Nanobody variants against a Rickettsiaceae endonuclease

The target, an endonuclease from Rickettsiaceae or one domain of it: MTFFVSCKFMKQPIVYIVTNKKNGILYTGVTSNLIKRVYQHKNDIIRGFSKKYNCKILVFYEIHETMNSVINREKQIKAGSRDKKIKLIEQTNINWDDLYNEIIL

The starting nanobody: EVQLVESGGGLVQPGGSLRLSCAASGFTFSLYPMSWVRQAPGKGLEWVADIGPDGRRIYYVDSVKGRFTISRDNAKKSLYLQMNSLRAEDTAVYYCARLKNPTPSVENIDRRGQGTLVTVSS

In silico complex, binder last:
Amino acid sequence: MTFFVSCKFMKQPIVYIVTNKKNGILYTGVTSNLIKRVYQHKNDIIRGFSKKYNCKILVFYEIHETMNSVINREKQIKAGSRDKKIKLIEQTNINWDDLYNEIIL
Amino acid sequence: EVQLVESGGGLVQPGGSLRLSCAASGFTFSLYPMSWVRQAPGKGLEWVADIGPDGRRIYYVDSVKGRFTISRDNAKKSLYLQMNSLRAEDTAVYYCARLKNPTPSVENIDRRGQGTLVTVSS
Repeated sequence: MTFFVSCKFMKQPIVYIVTNKKNGILYTGVTSNLIKRVYQHKNDIIRGFSKKYNCKILVFYEIHETMNSVINREKQIKAGSRDKKIKLIEQTNINWDDLYNEIIL
Repeated sequence: EVQLVESGGGLVQPGGSLRLSCAASGFTFSLYPMSWVRQAPGKGLEWVADIGPDGRRIYYVDSVKGRFTISRDNAKKSLYLQMNSLRAEDTAVYYCARLKNPTPSVENIDRRGQGTLVTVSS
């Protein structure tokens, strides 16, 4: 009997922000698997800007239904000022807590 | 298909208590922050309480603090609202809502149920 892949896990397009410390360097990314992507950041698997600046703390995420929606949102966030990104983070996460621990359980 | 089914509403006297439940299916419940929102007769949606994916980050609108308790059971894919010391102004249809992120705002709802009516009247 064919196994149904839909029971395995559900992928959702997610835009997220990782940082190296409170009020630190911000990296905005998109993924279909937030838990795996943040794990990769934390273990230096993701090359480039985020690795260079040690961005491993998940401080913001936003779940979308389509890739088109999340890509448009990523572009909007990246185009915004640092102050706008900080407001986005702090409206949900004033203390810049690592949200990773909330999603892995 | 994503489903959120609320239950536990009813008629209660002022000062009374009710416990609302929401059964979730069709999505990874433990990934999503969840919320209770309500709509009083003739009014718009009002945010009531939010709970993070692991149940630790909890927020309430000021008018319900100390009276309402939001909780979740990720193993049972269920969301709860314990409502104590109910007042006439708590009369509303209460909706279980799935959020895009943990912002305490109705604009972050991407799914909600059909609602359960709570009437607080003497």

The site spans a target strand, Phe60 to Ile63, and the loop residues His64 and Glu65 that follow it. It also takes in helical Gln91, Thr92, Leu99, Asn101 and Glu102, and loop residues Gln12, Asn93 and Leu105. Every structure and binding effect described here is computed rather than measured.

Numbering runs sequentially along each chain, without an antibody scheme. All mutations lie in the nanobody's binding loops, CDR1 to CDR3. Each mutant is made from the current lead, the best design so far, and compared with it. The first lead is the starting nanobody, which the modelling cannot place reliably on the target.

1. Would Pro102→Met, in CDR3, count as an affinity-maturing mutation? Result: yes, predicted affinity rises. The nanobody now takes up a defined position, with its Met102 resting against target Thr92. A longer side chain, a less constrained backbone or both may be responsible. This mutant becomes the current lead.

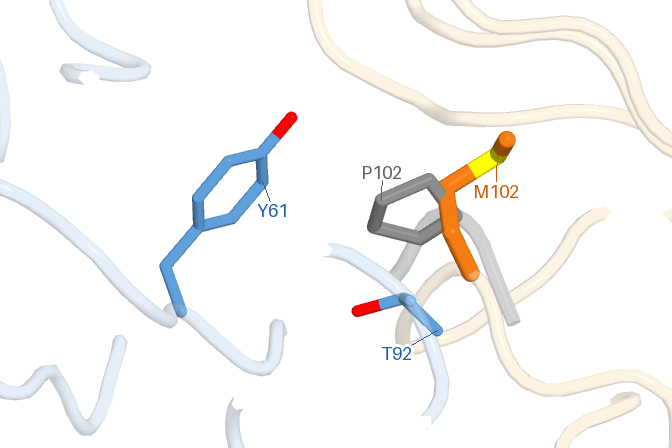
Pro102→Met near target Tyr61 and Thr92, with the old side chain gray, the new one orange and target residues blue. The close-ups each come from a single predicted structure, whose polar contacts are dashed; only those that persist from model to model count as bonds in the text.

2. Which binds more tightly, the CDR3 mutant Lys100→Val or the current lead? Result: the lead, by prediction. Its Lys100 forms a backbone-to-backbone hydrogen bond with target Ile63, whereas the mutant has no reliable placement. Valine has the same backbone groups, so that bond alone does not explain the loss. Lysine stays.

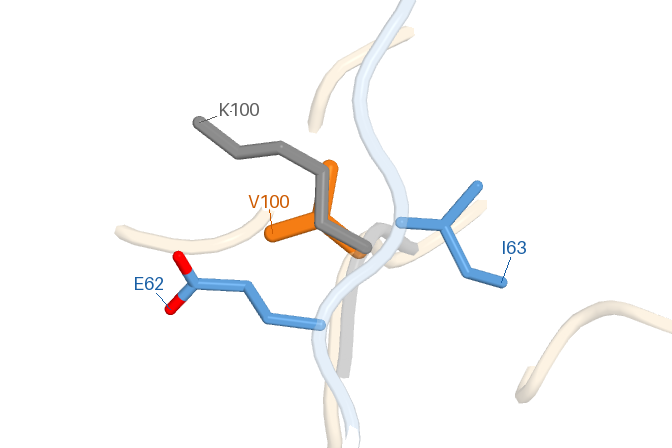
Lys100→Val beside target Glu62 and Ile63.

3. What is the binding outcome of Asp54→Tyr, in CDR2? Result: a large predicted reduction. The aspartate lies against target Glu102 despite their shared negative charge, yet with tyrosine no convincing complex emerges. Perhaps accommodating a bulky ring costs more than relieving the repulsion gains. Aspartate is kept.

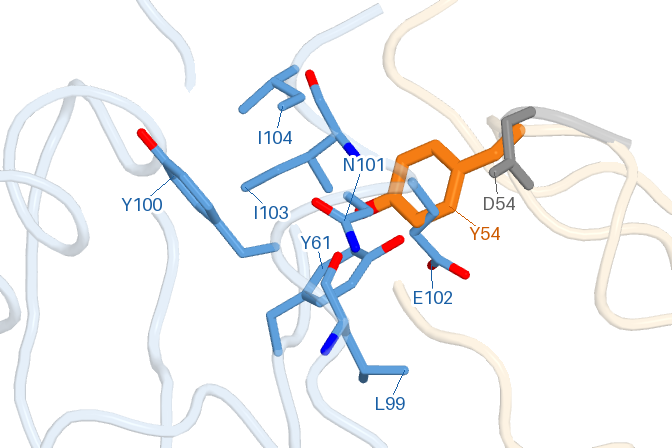
Asp54→Tyr, laid onto the earlier design's pose, with target Tyr61 and Leu99 through Ile104.

4. Does Arg98→Lys, in CDR3, undermine what the current lead does well? Result: yes, predicted binding falls sharply. The arginine forms a salt bridge with target Glu65, and the mutant's position becomes uncertain. Positive charge alone seems insufficient: lysine lacks arginine's reach and its broad, hydrogen-bonding guanidinium group. The lead is unchanged.

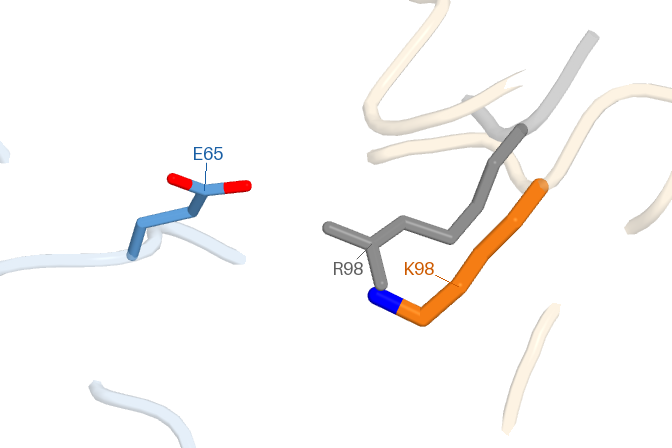
Arg98→Lys with target Glu65.

5. Is binding preserved, improved or reduced following Asn101→Thr, in CDR3? Result: predicted binding is improved. Asparagine touches and hydrogen-bonds to target Glu62. Threonine sits against both Phe60 and Glu62 of the target and hydrogen-bonds to the backbone of Tyr61 between them. Its methyl and hydroxyl groups plausibly suit a close approach to this strand. Nanobody Arg57 also gains a hydrogen bond to target Thr92. The mutation is carried forward.

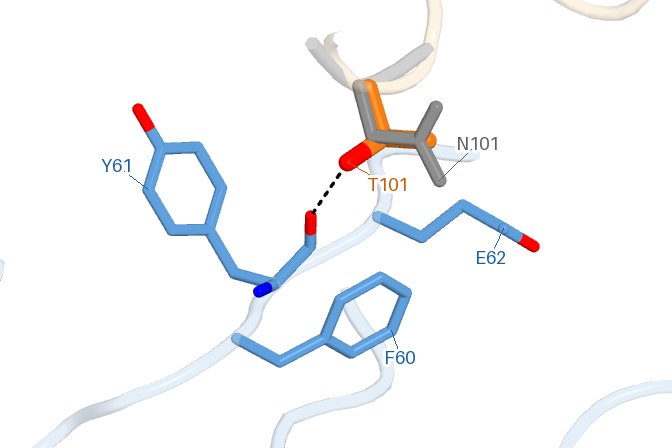
Asn101→Thr beside target Phe60, Tyr61 and Glu62.

6. Would Thr101→Arg, at the same position, mature affinity? Result: no, it erodes predicted affinity. Arginine gains a salt bridge to target Glu62 and a hydrogen bond to target Gln91, while nanobody Lys100 meets target His64. But the bond to the target's Tyr61 backbone goes, and the new positive charge lies near target Arg73. Those costs apparently outweigh the gains, and threonine stays.

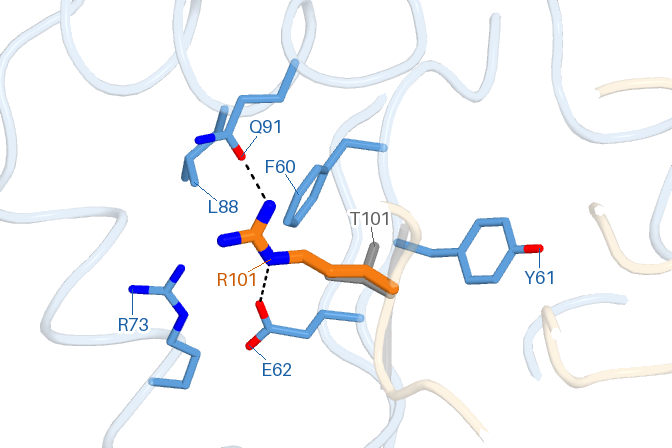
Thr101→Arg among target Phe60, Tyr61, Glu62, Arg73 and Gln91.

7. Between the CDR3 mutant Pro104→Arg and the current lead, which binds more tightly? Result: neither, as their predictions look equivalent. Proline leans on target Gln91. Arginine instead hydrogen-bonds to that residue's backbone and touches target Thr92, seemingly an even trade. The lead keeps proline.

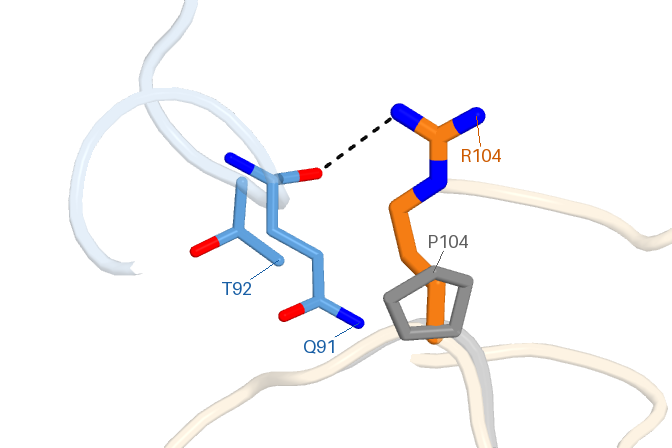
Pro104→Arg near target Gln91 and Thr92.

8. What happens to binding with Met102→Pro, which restores the starting residue in CDR3? Result: a large predicted reduction. The backbone hydrogen bond to target Thr92 survives, but proline rests on target Tyr61 instead of Thr92. Nanobody Arg57 loses its hydrogen bond to Thr92, gaining a salt bridge with target Asp97 and contact with target Glu102, while nanobody Lys100 meets target Glu62. The hold on Thr92 appears to matter more than these replacements. Methionine is retained.

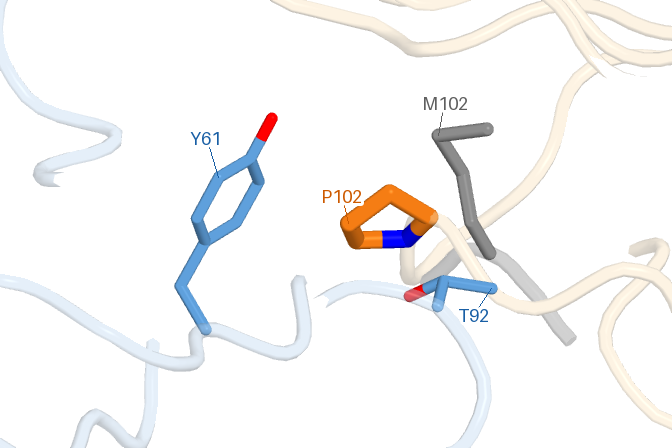
Met102→Pro with target Tyr61 and Thr92.

9. Does Thr101→Lys, in CDR3, undermine the current lead? Result: yes, it severely weakens predicted binding. Lysine keeps contact with target Phe60 and Glu62 and forms a salt bridge with the latter. Like arginine, however, it gives up the bond to the target's Tyr61 backbone and approaches target Arg73, suggesting the same penalties. The mutant is set aside.

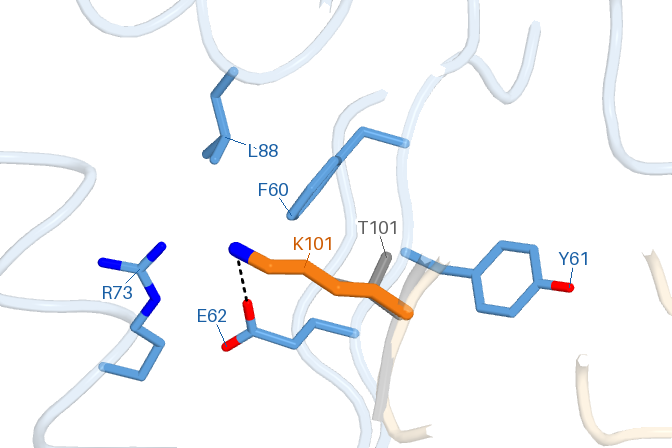
Thr101→Lys among target Phe60, Tyr61, Glu62 and Arg73.

10. Does Arg98→Tyr, in CDR3, leave binding preserved, improved or reduced? Result: greatly reduced, by prediction. Neutral tyrosine cannot replace the salt bridge to target Glu65, and the model finds no dependable binding position. With lysine also faring poorly, both the charge and the shape of arginine seem to count. Arginine stays.

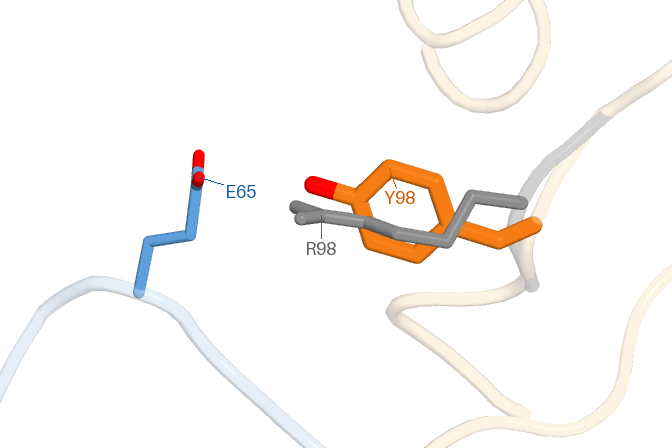
Arg98→Tyr, laid onto the earlier design's pose, with target Glu65.

11. Is Thr103→Ser, in CDR3, an affinity-maturing mutation? Result: yes, computed affinity improves. Threonine presses against target Gln91, whereas serine only grazes target Gln91 and Thr92. Added contact therefore cannot explain the gain; losing a methyl group may let the loop settle more comfortably beside the helix. This mutant becomes the current lead.

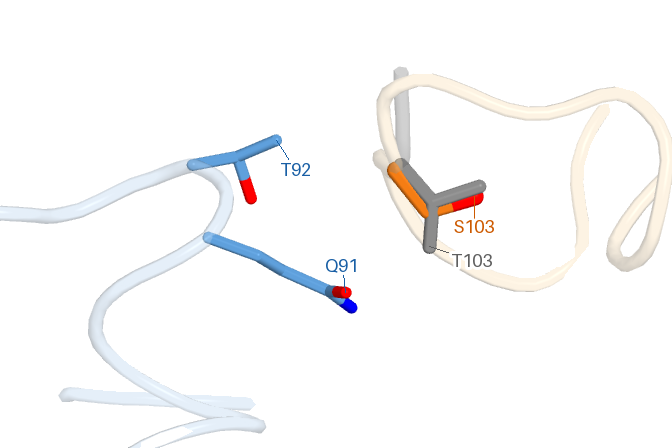
Thr103→Ser beside target Gln91 and Thr92.

12. Which holds the target more tightly, the CDR3 mutant Lys100→Trp or the current lead? Result: the lead, by a wide predicted margin. Its lysine lies along target Glu62 and pairs backbones with target Ile63. Tryptophan, like valine, leaves the complex poorly defined. A slender, positive side chain may suit this acidic stretch better than a branched or bulky hydrophobic one. Lysine is kept.

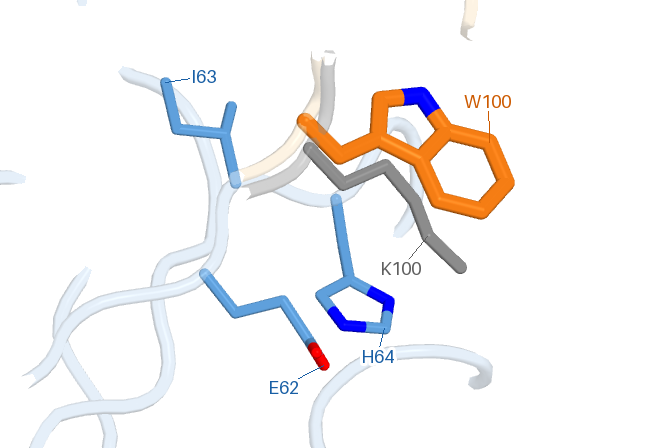
Lys100→Trp near target Glu62, Ile63 and His64.

13. What is the outcome of Thr101→Arg now that CDR3 carries Ser103? Result: again a reduction in predicted binding. Arginine bonds to target Glu62 and Gln91 as before, but still sits near target Arg73 and lacks the bond to the target's Tyr61 backbone. The nearby serine does not appear to alter that balance, so threonine remains.

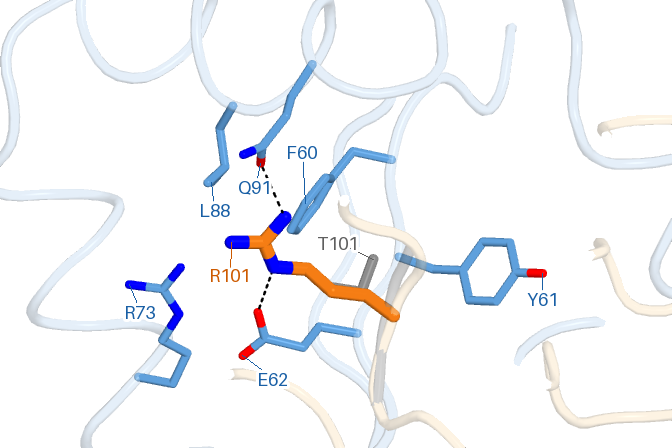
Thr101→Arg with target Phe60, Tyr61, Glu62, Arg73 and Gln91.

14. Does Asp110→Ser, in CDR3, undermine the current lead's binding? Result: no, it is predicted to keep pace. Serine removes a negative charge near target Glu65 and only brushes that residue. Meanwhile nanobody Asp54 loses contact with target Leu105. The effects may cancel, or both may be minor. The mutation is not adopted.

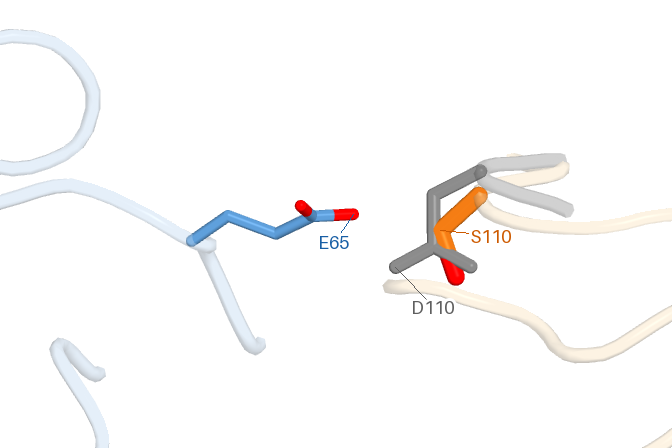
Asp110→Ser beside target Glu65.

15. Is binding preserved, improved or reduced after Ser103→Ile, in CDR3? Result: modelled binding is greatly reduced. Isoleucine makes fuller contact with target Gln91, but nanobody Pro104 loses its own contact there, and nanobody Asp54 parts from target Leu105. Serine outranks both threonine and isoleucine, suggesting that branched bulk here disturbs the wider fit. Serine stays.

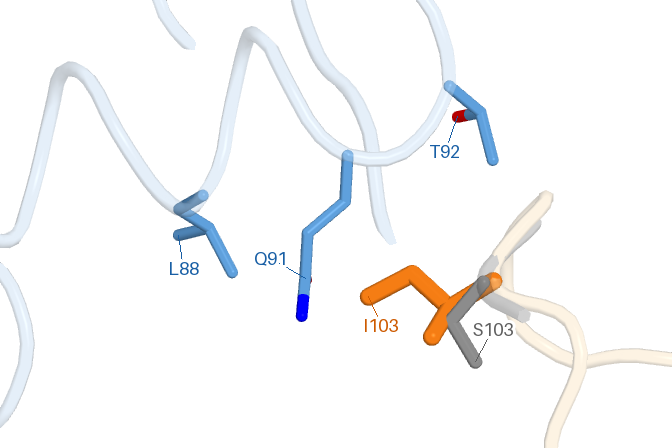
Ser103→Ile near target Leu88, Gln91 and Thr92.

16. Would Tyr32→Phe, in CDR1, mature affinity? Result: no, predicted affinity stays flat. Without its hydroxyl, the ring neither hydrogen-bonds to nor rests on target Gln12, but it still lies against target Ile63. The Gln12 interaction thus seems dispensable. The lead retains tyrosine.

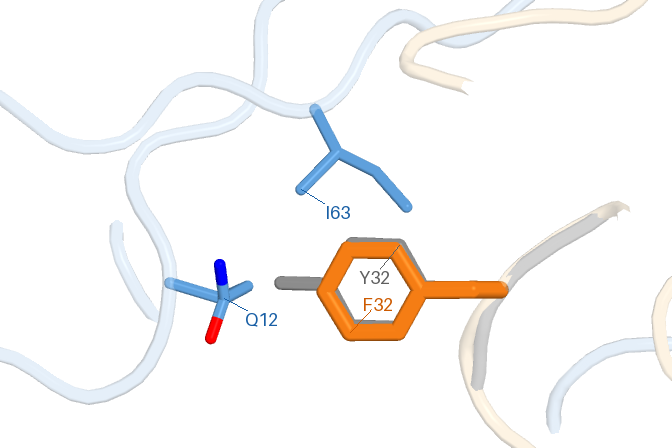
Tyr32→Phe with target Gln12 and Ile63.

17. Which is the tighter binder, the CDR2 mutant Pro53→Met or the current lead? Result: neither, according to the prediction. Methionine exchanges proline's contact with target Glu102 for target Tyr61 and Ile103. Nanobody Leu31 also reaches target Met10, but nanobody Thr101 leaves target Phe60. Packing appears to be redistributed without net benefit, and proline stays.

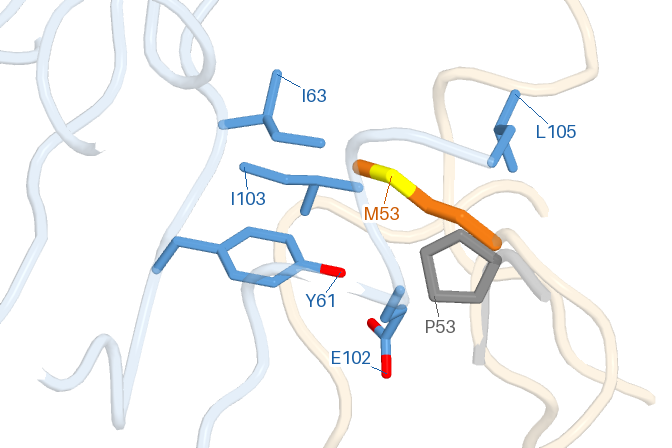
Pro53→Met among target Tyr61, Ile63, Glu102, Ile103 and Leu105.

18. What does Ser30→Ile, in CDR1, do to binding? Result: no meaningful shift is predicted. Serine has no consistent partner on the target, and isoleucine merely skims target Leu105. The position probably lies too far out for a hydrophobic side chain to bury much surface. The lead is unchanged.

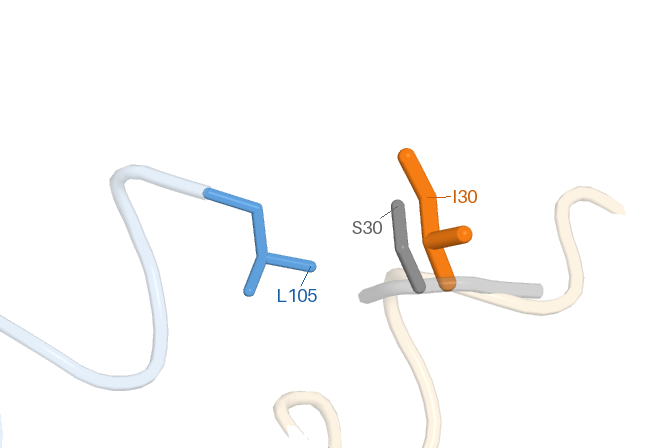
Ser30→Ile near target Leu105.

The best design overall is mutant 11, which carries Asn101→Thr/Pro102→Met/Thr103→Ser. It has a confidently modelled interface and is predicted to bind far better than the starting nanobody.

Its sequence: EVQLVESGGGLVQPGGSLRLSCAASGFTFSLYPMSWVRQAPGKGLEWVADIGPDGRRIYYVDSVKGRFTISRDNAKKSLYLQMNSLRAEDTAVYYCARLKTMSPSVENIDRRGQGTLVTVSS

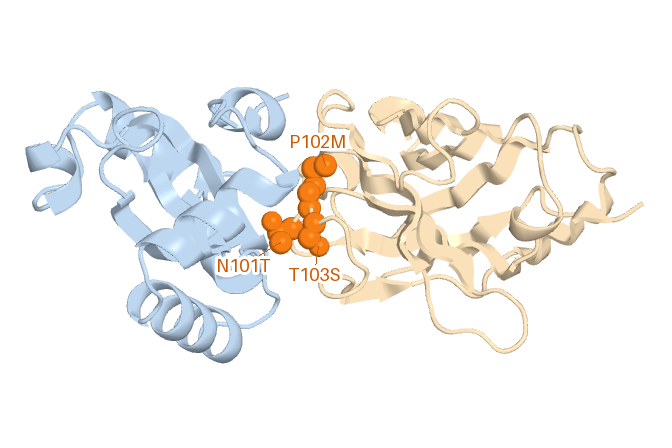
The whole final complex, with the target pale blue, the nanobody pale orange and side chains that differ from the start as orange spheres.

What, then, does this target want from a binder? The predictions favor a CDR3 that follows the target strand and reaches the helix at target Thr92. Nanobody Arg98 pairs with target Glu65, and nanobody Lys100 bonds through its backbone to target Ile63. The next nanobody positions do best with threonine at 101 to bond to the strand's backbone, flexible methionine at 102 to cover target Thr92, and small serine at 103. In CDR2, aspartate at 54 is strongly preferred to tyrosine. Nanobody Arg57 and Tyr59 also bond to target Thr92, while nanobody Arg57 and Arg111 form salt bridges with target Glu102 and Glu65 respectively, though no mutant tests these residues directly.

On the nanobody, the predictions disfavor lysine or tyrosine at 98, valine or tryptophan at 100, long positive side chains at 101, proline at 102 and branched bulk at 103. Positions 30, 32, 53, 104 and 110 tolerate the mutations tried without benefiting. Across this site, a well-fitted CDR3 appears to do more for predicted binding than adding a salt bridge or removing a like charge.